# Editing a nanobody against a Caulobacter MmcQ/YjbR protein

A tryptophan sits in a loop of the target, an MmcQ/YjbR family DNA-binding protein from Caulobacter. Next to it is a proline, and nearby strands carry both acidic and basic side chains. All structures and outcomes here are computational predictions, untested by experiment.

Target sequence: MTPEAFRKLVLSFPRAREREVLGTREYRVRDRAFATWGWPQDGWITVKVPASEQEAFIRRYAACQSIPGRPGVMRLYLADVEENDIRPVVDAAWKLAVALD

Starting nanobody: QVQLQESGGGSVQPGGSLTLSCAASGYTDNIAAMGWFRQAPGKENEGVAAIVFEFNRRTYADSVKGRFTISRDNAKDTVYLRMNSLKPEDTAIYYCASAKGYFPAVADFDYWGQGTQVTVSS

The predicted pose of the binder on its target:
């Protein structure tokens, strides 16, 4: 999916806000970032889900990659994912940010 | 544990240049990124520049693009911030930070230096 479609998807969640951080776009609820675009480089996204849910996402979606030392954080190359595949992941990330806010 | 030591701060006139350095020591094998943050009096901490060791990617705040350059000495665990065309708005305490994660937010940087003052005034 495109960066613009991803931005629209993430900002469709209640209280989700975008800010630029070091040349990337960070998506957050108050002080809790739950997704990014452009990290570690352009075309990549990261999402932060409950660590207990991460394995199920990795099993279901081949595009999800874990990051060593960061439980619950996954990275994906955005061009390799479709909206219907990423929406549940973003929803889980947003729910975590709202619950911990 | 990682220790970060900044150096190179000081006072300069507008249009001047400074180079900051940050030496990392201790248990450095897990560092994924190093960066510079700054805090001016009465303002929040803001990201200035970072280098992500994977892909050797350098990123900058829009306010410093074209004026500041971050670099890394691969033979040492040291990063540099070369600051050119300095403005009074660049006056702040500059902090080096290191991160294991891929979120560039302040909360994801695990270790911080004590800071070095940069003052730009006539």
């Amino acid at each position: 999916m495109t960066p613009e479609a991803f931005r629209k998807l993430v900002l469709s969640f209640p209280r989700a806000r975008e800010r630029e951080v070091l040349g990337t776009r960070e998506y957050r609820v108050r002080d809790r970032a739950f997704a990014t675009w452009g990290w570690p480089q352009d075309g990549w996204i990261t999402v932060k889900v409950p660590a207990s849910e991460q394995e199920a996402f990795i099993r279901r979606y081949a595009a999800c990659q874990s990051i060593p030392g960061r439980p619950g954080v996954m990275r994906l190359y955005l061009a390799d994912v479709e909206e219907n595949d990423i929406r549940p992941v973003v929803d889980a990330a947003w729910k975590l940010a709202v619950a911990l806010d | 544990q990682v220790q970060l030591q900044e150096s190179g701060g000081g006072s300069v006139q507008p249009g001047g240049s400074l180079t900051l350095s940050c030496a990392a020591s201790g248990y450095t094998d897990n560092i994924a990124a190093m960066g510079w943050f700054r805090q001016a009096p009465g303002k929040e901490n803001e990201g200035v520049a970072a280098i992500v060791f994977e892909f050797n990617r350098r990123t900058y705040a829009d306010s410093v693009k074209g004026r500041f350059t971050i670099s890394r000495d691969n033979a040492k665990d040291t990063v540099y911030l070369r600051m050119n065309s300095l403005k009074p708005e660049d006056t702040a305490i500059y902090y080096c930070a290191s991160a294991k994660g891929y979120f560039p937010a302040v909360a994801d940087f695990d270790y911080w230096g004590q800071g070095t003052q940069v003052t730009v005034s006539s």

Numbering runs sequentially along each chain, without an antibody numbering scheme. Every edit is in the binder, and each design is built on and compared with the baseline, the best design so far. The starting nanobody has no reliable modelled position on the target.

## Y102I, F103R, A105V and D110L

These CDR3 edits remove neighboring aromatic rings, enlarge an alanine and replace an acid, none with established contacts. Together they are expected to hurt. The binder still finds no definite position, so contacts cannot explain the decline.

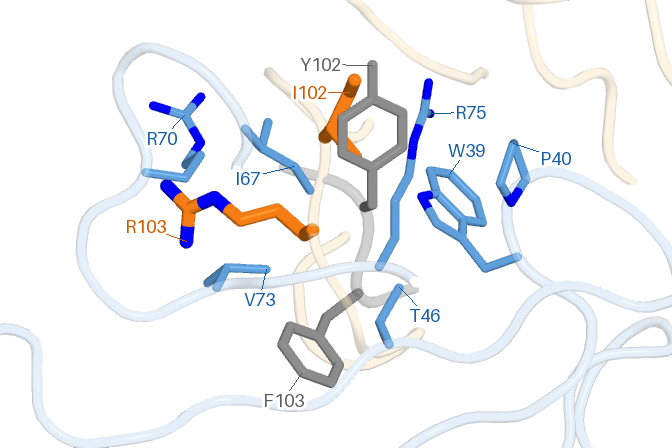
F103R and Y102I are shown with target W39, P40, I67 and R70, with old side chains gray, new ones orange and target residues blue. These views use one predicted model apiece and draw its polar contacts as dashes; the text counts only contacts that most of the models share.

## A33R, F55H, P104D and D110G

This design adds charges in CDR1 and CDR3, puts histidine in CDR2 and removes the acid at 110, again at positions without known partners. Predicted affinity is lower. Placement remains uncertain, and no single edit can be blamed.

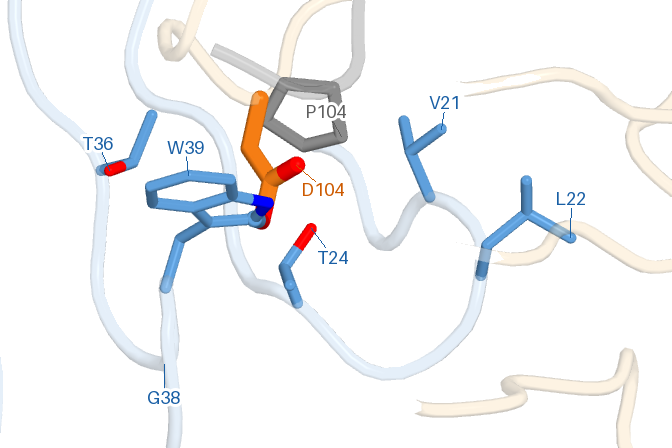
P104D is shown with target V21, L22 and W39.

## V52T and G101R

Binder V52 in CDR2 gains a hydroxyl in place of a methyl, and flexible G101 in CDR3 becomes arginine. Neither has an assigned contact. The pair is expected to hurt, and no dependable interface emerges to show why.

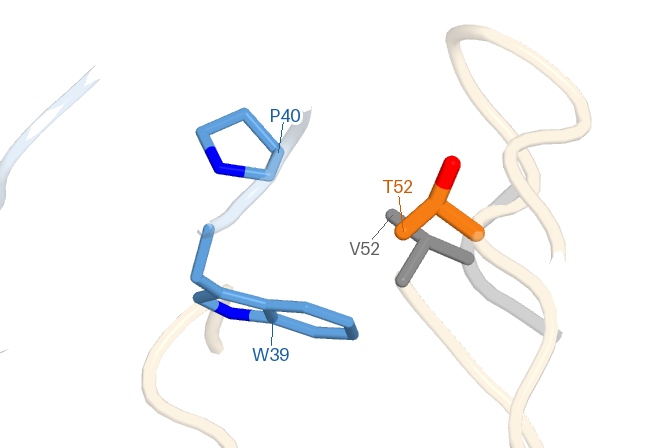
V52T is shown with target W39 and P40.

## T59I and G101S

Still without contacts to go on, this design makes CDR2 position 59 hydrophobic and gives position 101 a small polar side chain. Predicted affinity falls, and the docking stays unresolved. Both designs that replace G101 fare worse, though each carries another edit.

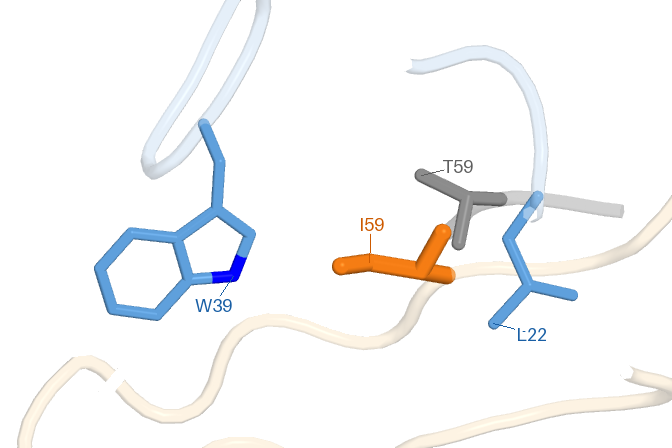
T59I is shown with target L22 and W39.

## K100D and Y102L

In CDR3, a charge is reversed and a ring becomes aliphatic, at positions with no established partners. Predicted affinity is about the same. The binder remains unplaced, and the edits are dropped.

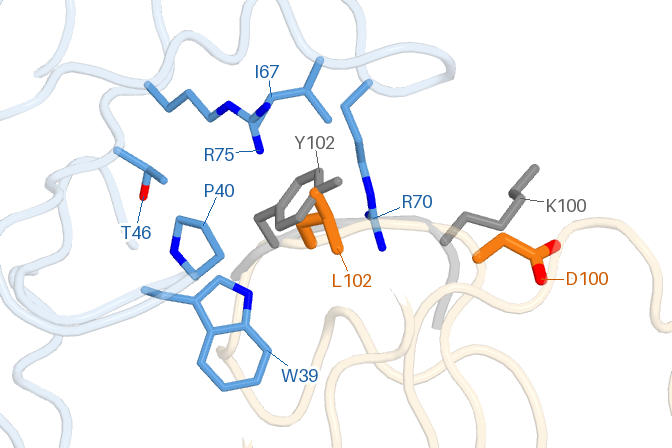
Y102L and K100D are shown with target W39, I67, R70 and R75.

## K100N and A105Y

Here the same lysine becomes neutral and a CDR3 alanine becomes tyrosine, again without known contacts. The pair is expected to make little difference. No clear binding mode appears, so the starting sequence remains the baseline.

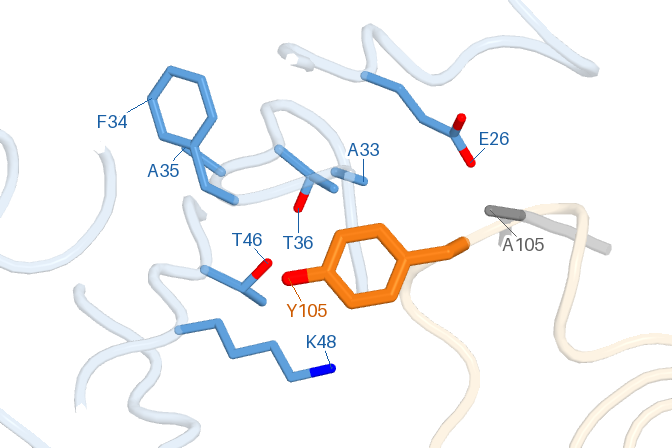
A105Y is shown with target E26, F34, T36 and K48.

## R57S, P104I, A105S and A107E

This design shortens a CDR2 arginine and puts isoleucine, serine and glutamate into CDR3. None of the old residues has a defined contact. Predicted affinity is higher, and all four edits enter the baseline.

The binder now has a credible position. Its S57 hydrogen-bonds to the backbone of target P40, I104 rests against target W39, and S105 meets target E26. Binder E107 also lies near that glutamate, a potentially repulsive pairing. A small hydrogen-bonding residue and a hydrophobic partner for the tryptophan plausibly help, but the credit belongs to the set.

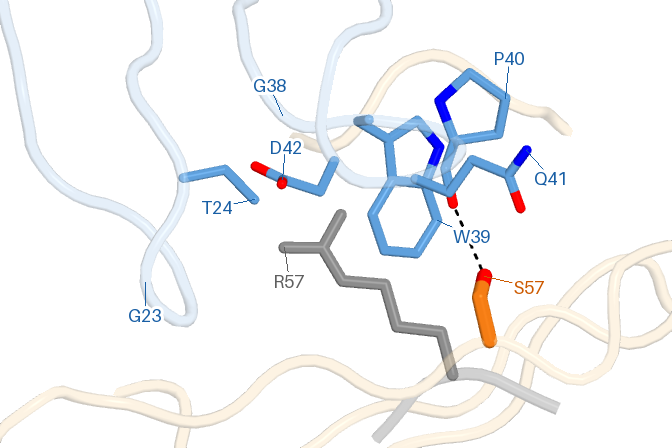
R57S is shown with target W39, P40 and Q41.

## V52N

Binder V52 lies against target W39 and P40, and this edit alone replaces it with a polar amide. It is expected to help greatly, and it joins the baseline.

N52 keeps only the W39 contact, so the gains appear elsewhere. Binder N30 makes a backbone hydrogen bond with target R70, and binder Y102 reaches target V73. The like-charge pairing with target E26 passes from binder E107 to D108. Asparagine may let the loops settle more favorably, though its own contacts do not explain so large a gain.

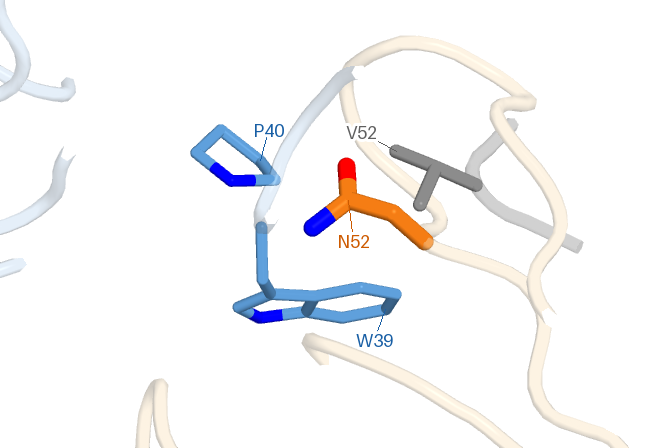
V52N is shown with target W39 and P40.

## N30H, N52Q, E54P and K100R

These edits span all three CDRs. Binder N30 and K100 make backbone hydrogen bonds with target R70, N52 touches target W39, and E54 grazes target P68. Predicted affinity drops sharply, and the binder loses its defined position. A longer amide at 52 or a rigid proline at 54 could distort CDR2, but the edits cannot be separated.

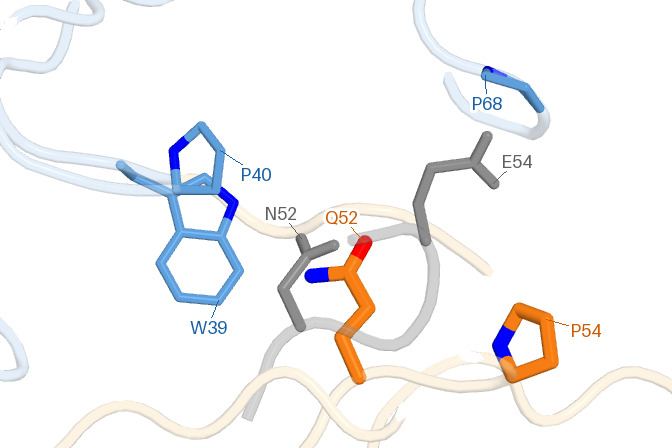
N52Q and E54P are shown with target W39, P40 and P68.

## N52I and F55L

Binder N52 contacts target W39, while F55 spreads over target P40, Q41 and R75. Making both aliphatic is expected to hurt.

I52 still meets W39, but L55 retains only P40. Binder A33 leaves target W39, and binder Y102 leaves target V73. Isoleucine is branched and hydrophobic like the earlier valine, which may be the problem, although the smaller residue at 55 could also contribute.

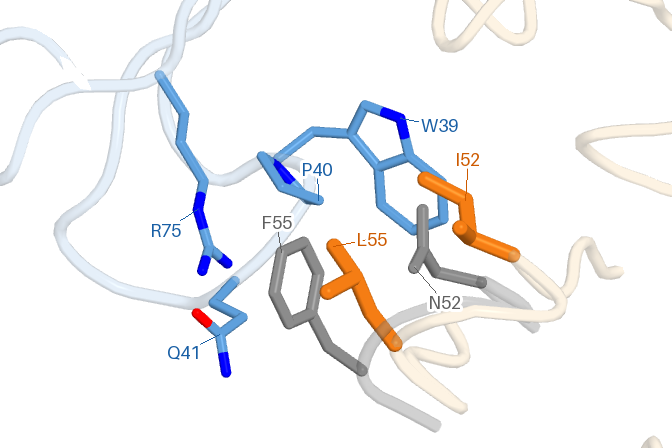
F55L and N52I are shown with target W39, P40, Q41 and R75.

## E54D and F55L

The same leucine replaces binder F55 on target P40, Q41 and R75, now alongside a shortening of E54, which only brushes target P68. Predicted affinity rises, and both edits are carried forward.

D54 lies against target I67 and R70 and forms a salt bridge with the arginine, while L55 keeps P40. Binder I31 adds a backbone hydrogen bond with R70, binder N52 reaches P40, and binder F103 reaches target E26, though binder A33 leaves W39. The shorter acid seems to put its charge where R70 can use it. Leucine is evidently acceptable here, which makes N52I the likelier cause of the previous decline.

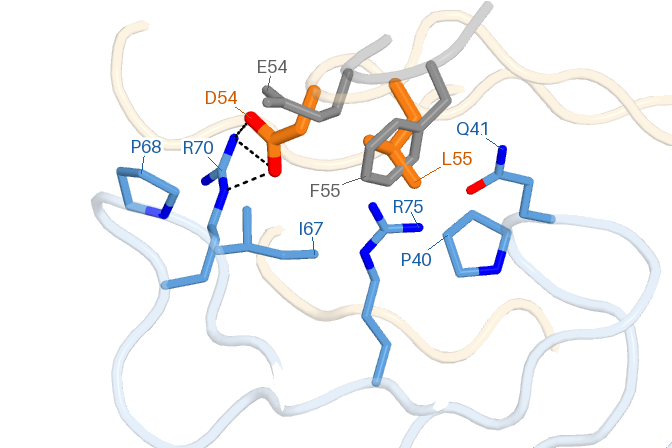
F55L and E54D are shown with target P40, I67, P68 and R70.

## N30S, A33N, N52R and S105R

Binder N30 bonds through the backbone with target R70, and binder A33 has no steady partner. N52 sits on target W39 and P40, and S105 hydrogen-bonds to target R19 and E26. The combination is expected to hurt badly, and no reliable placement survives. Arginines may crowd the sites held by small polar residues, though the CDR1 edits could matter too.

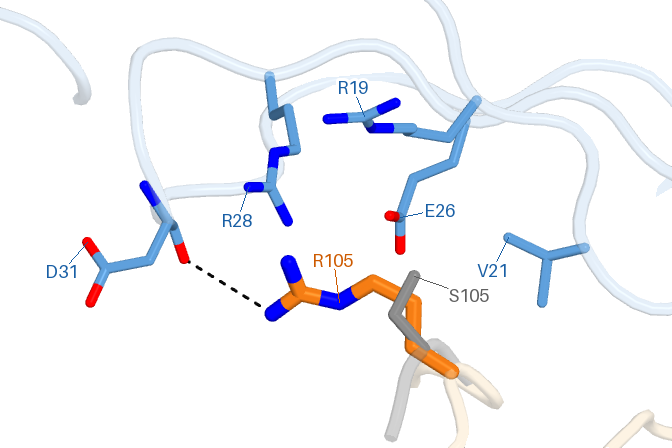
S105R is shown with target R19, E26 and R28.

## K100T and Y102D

Binder K100 only skims target R70. Y102 makes a backbone hydrogen bond with target W39 and packs against target P40, T46, I67, R70 and V73. With threonine and aspartate in their places, predicted affinity is lower.

T100 remains marginal. D102 keeps the backbone bond and V73, and both it and binder D54 form salt bridges with target R75. However, most of the ring's packing disappears, as does a salt bridge between binder D108 and target R28. New charge pairs apparently cannot replace a broad aromatic surface.

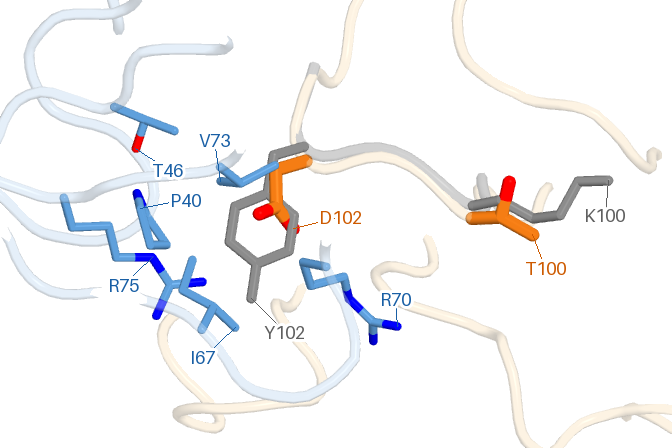
Y102D and K100T are shown with target P40, I67, R70, V73 and R75.

## N30S and Y102D

Aspartate again replaces the extensively packed Y102, this time with serine for N30, the binder's backbone partner for target R70. Predicted affinity is much lower.

D102 forms a salt bridge with R70 but again keeps little packing, and S30 has no steady contact. Binder D54 also stops packing on R70, and binder T59 leaves target T24. The steeper fall suggests that N30 matters, perhaps by shaping CDR1 so its backbone can reach the arginine.

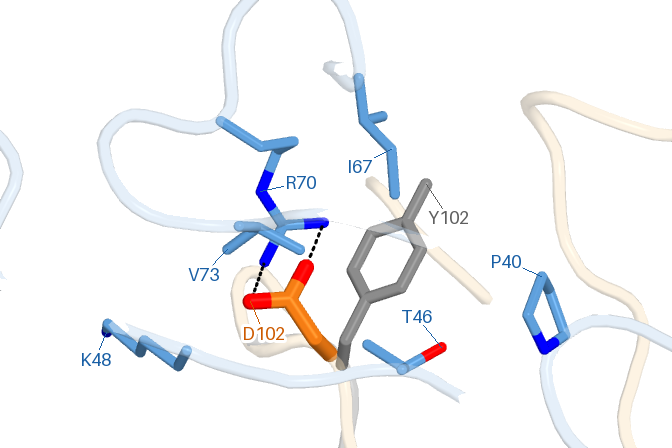
Y102D is shown with target P40, T46, I67, R70 and V73.

## I51R

Binder I51 in CDR2 has only a glancing contact with target W39. Arginine here is expected to hurt severely.

R51 is just as peripheral, yet binder F103 loses target E26 and binder D108 loses its salt bridge with target R28. Position 51 usually faces a nanobody's core, so a long charged side chain may disturb the support beneath the loops.

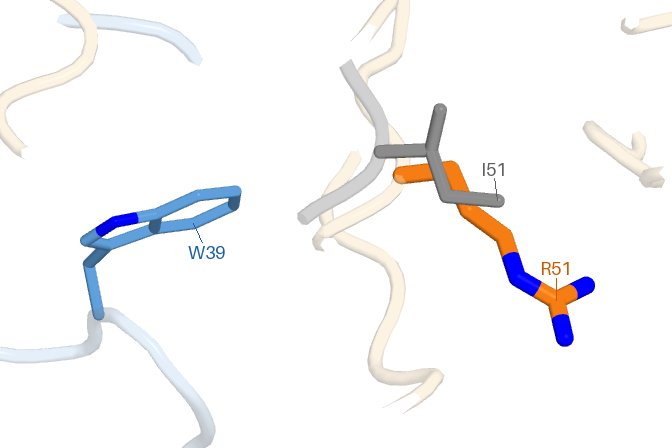
I51R is shown with target W39.

## N52G and F103M

Binder N52 rests on target W39 and P40, while F103 covers target E26, A33, F34, A35, T36 and K48. Glycine and methionine bring a large fall in predicted affinity.

G52 hardly reaches W39, and M103 keeps only T36. Binder S57 and Y102 gain packing on W39, but binder N30 loses its bond with target R70, and D54 stops packing on I67 and R70. A flat ring probably covers these strands better than a flexible chain, and glycine may loosen CDR2.

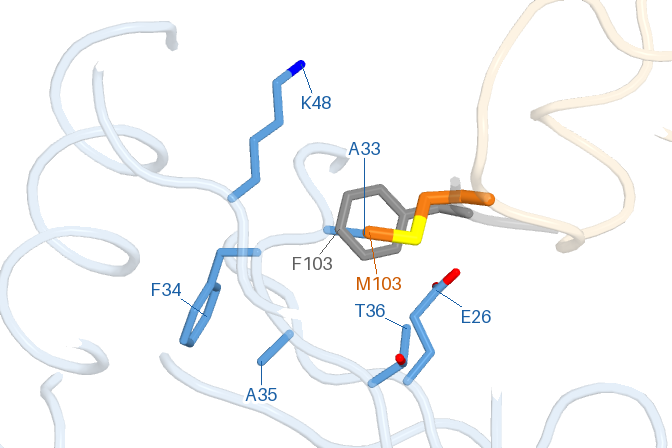
F103M is shown with target E26, A33, F34, A35, T36 and K48.

## S57R, R58A, K100F and I104A

Binder S57 hydrogen-bonds to the backbone of target P40, and I104 lies against target V21, L22 and W39. Binder R58 and K100 only graze target W39 and R70, respectively. These edits are expected to hurt greatly, and the binder's position becomes uncertain again. Losing S57 and I104, which arrived with the first credible interface, is a plausible cause, though neither is tested alone.

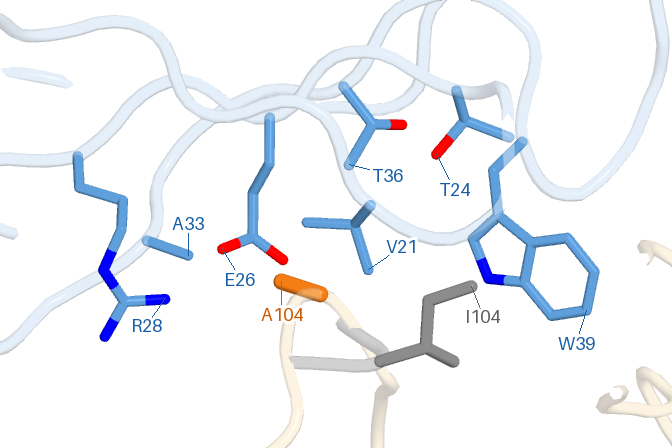
I104A is shown with target V21, T24 and W39, with the variant laid onto the earlier design's pose.

## I51L and S105K

Binder I51, at the fringe of target W39, becomes its isomer leucine. S105, which hydrogen-bonds to target R19 and E26, becomes lysine. Predicted affinity is far lower.

L51 stays peripheral. K105 touches E26 and bonds to the backbone of target D31, but sits near the positive target R28. Binder A33 regains W39, while F103 loses E26 and D108 loses its R28 salt bridge. Repulsion may contribute, but those same losses follow I51R alone, so leucine may share the blame.

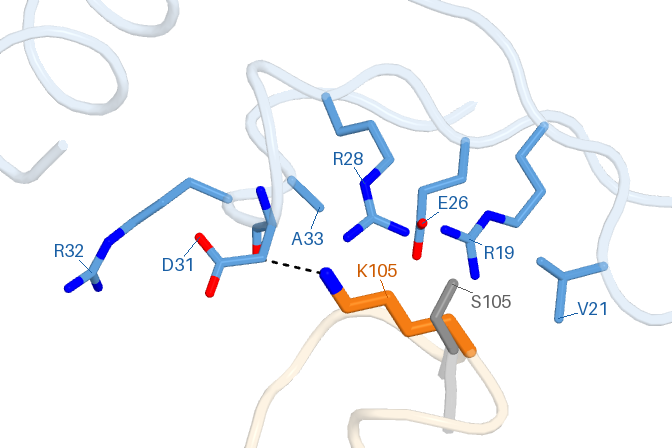
S105K is shown with target R19, E26, R28 and D31.

## What this target wants

The best design carries V52N, E54D, F55L, R57S, P104I, A105S and A107E. It has a confidently modelled interface and far higher predicted affinity than the start.

Final sequence: QVQLQESGGGSVQPGGSLTLSCAASGYTDNIAAMGWFRQAPGKENEGVAAINFDLNSRTYADSVKGRFTISRDNAKDTVYLRMNSLKPEDTAIYYCASAKGYFISVEDFDYWGQGTQVTVSS

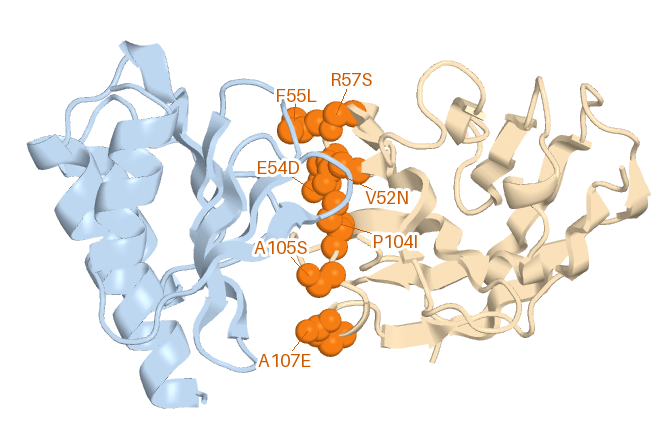
The whole final complex is shown with the target pale blue, the binder pale orange and side chains that differ from the start as orange spheres.

The predictions favor surrounding target W39 and P40 with compact CDR2 residues: A50, N52, L55, S57 and T59. Asparagine at 52 has the clearest support, since its benefit appears in a single edit. In CDR3 they favor aromatic rings at 102 and 103, covering the patch around target I67 and V73 and the neighboring strand face, with hydrophobic I104 against target V21, L22 and W39.

At the polar edges, they favor a short acid at 54 and the CDR1 backbone at N30 and I31 for target R70. Small, polar S105 suits target R19 and E26. Binder E107 pairs with target R19 and R28, and binder D108 with R28, although like charges remain close between D108 and target E26 and between binder D62 and target E20.

The predictions argue against replacing binder I51, using long, branched or absent side chains at 52, giving up either CDR3 ring, or placing a long positive residue at 105. Apart from I51R and valine at 52, these cautions rest on combined edits and are less certain for any one position.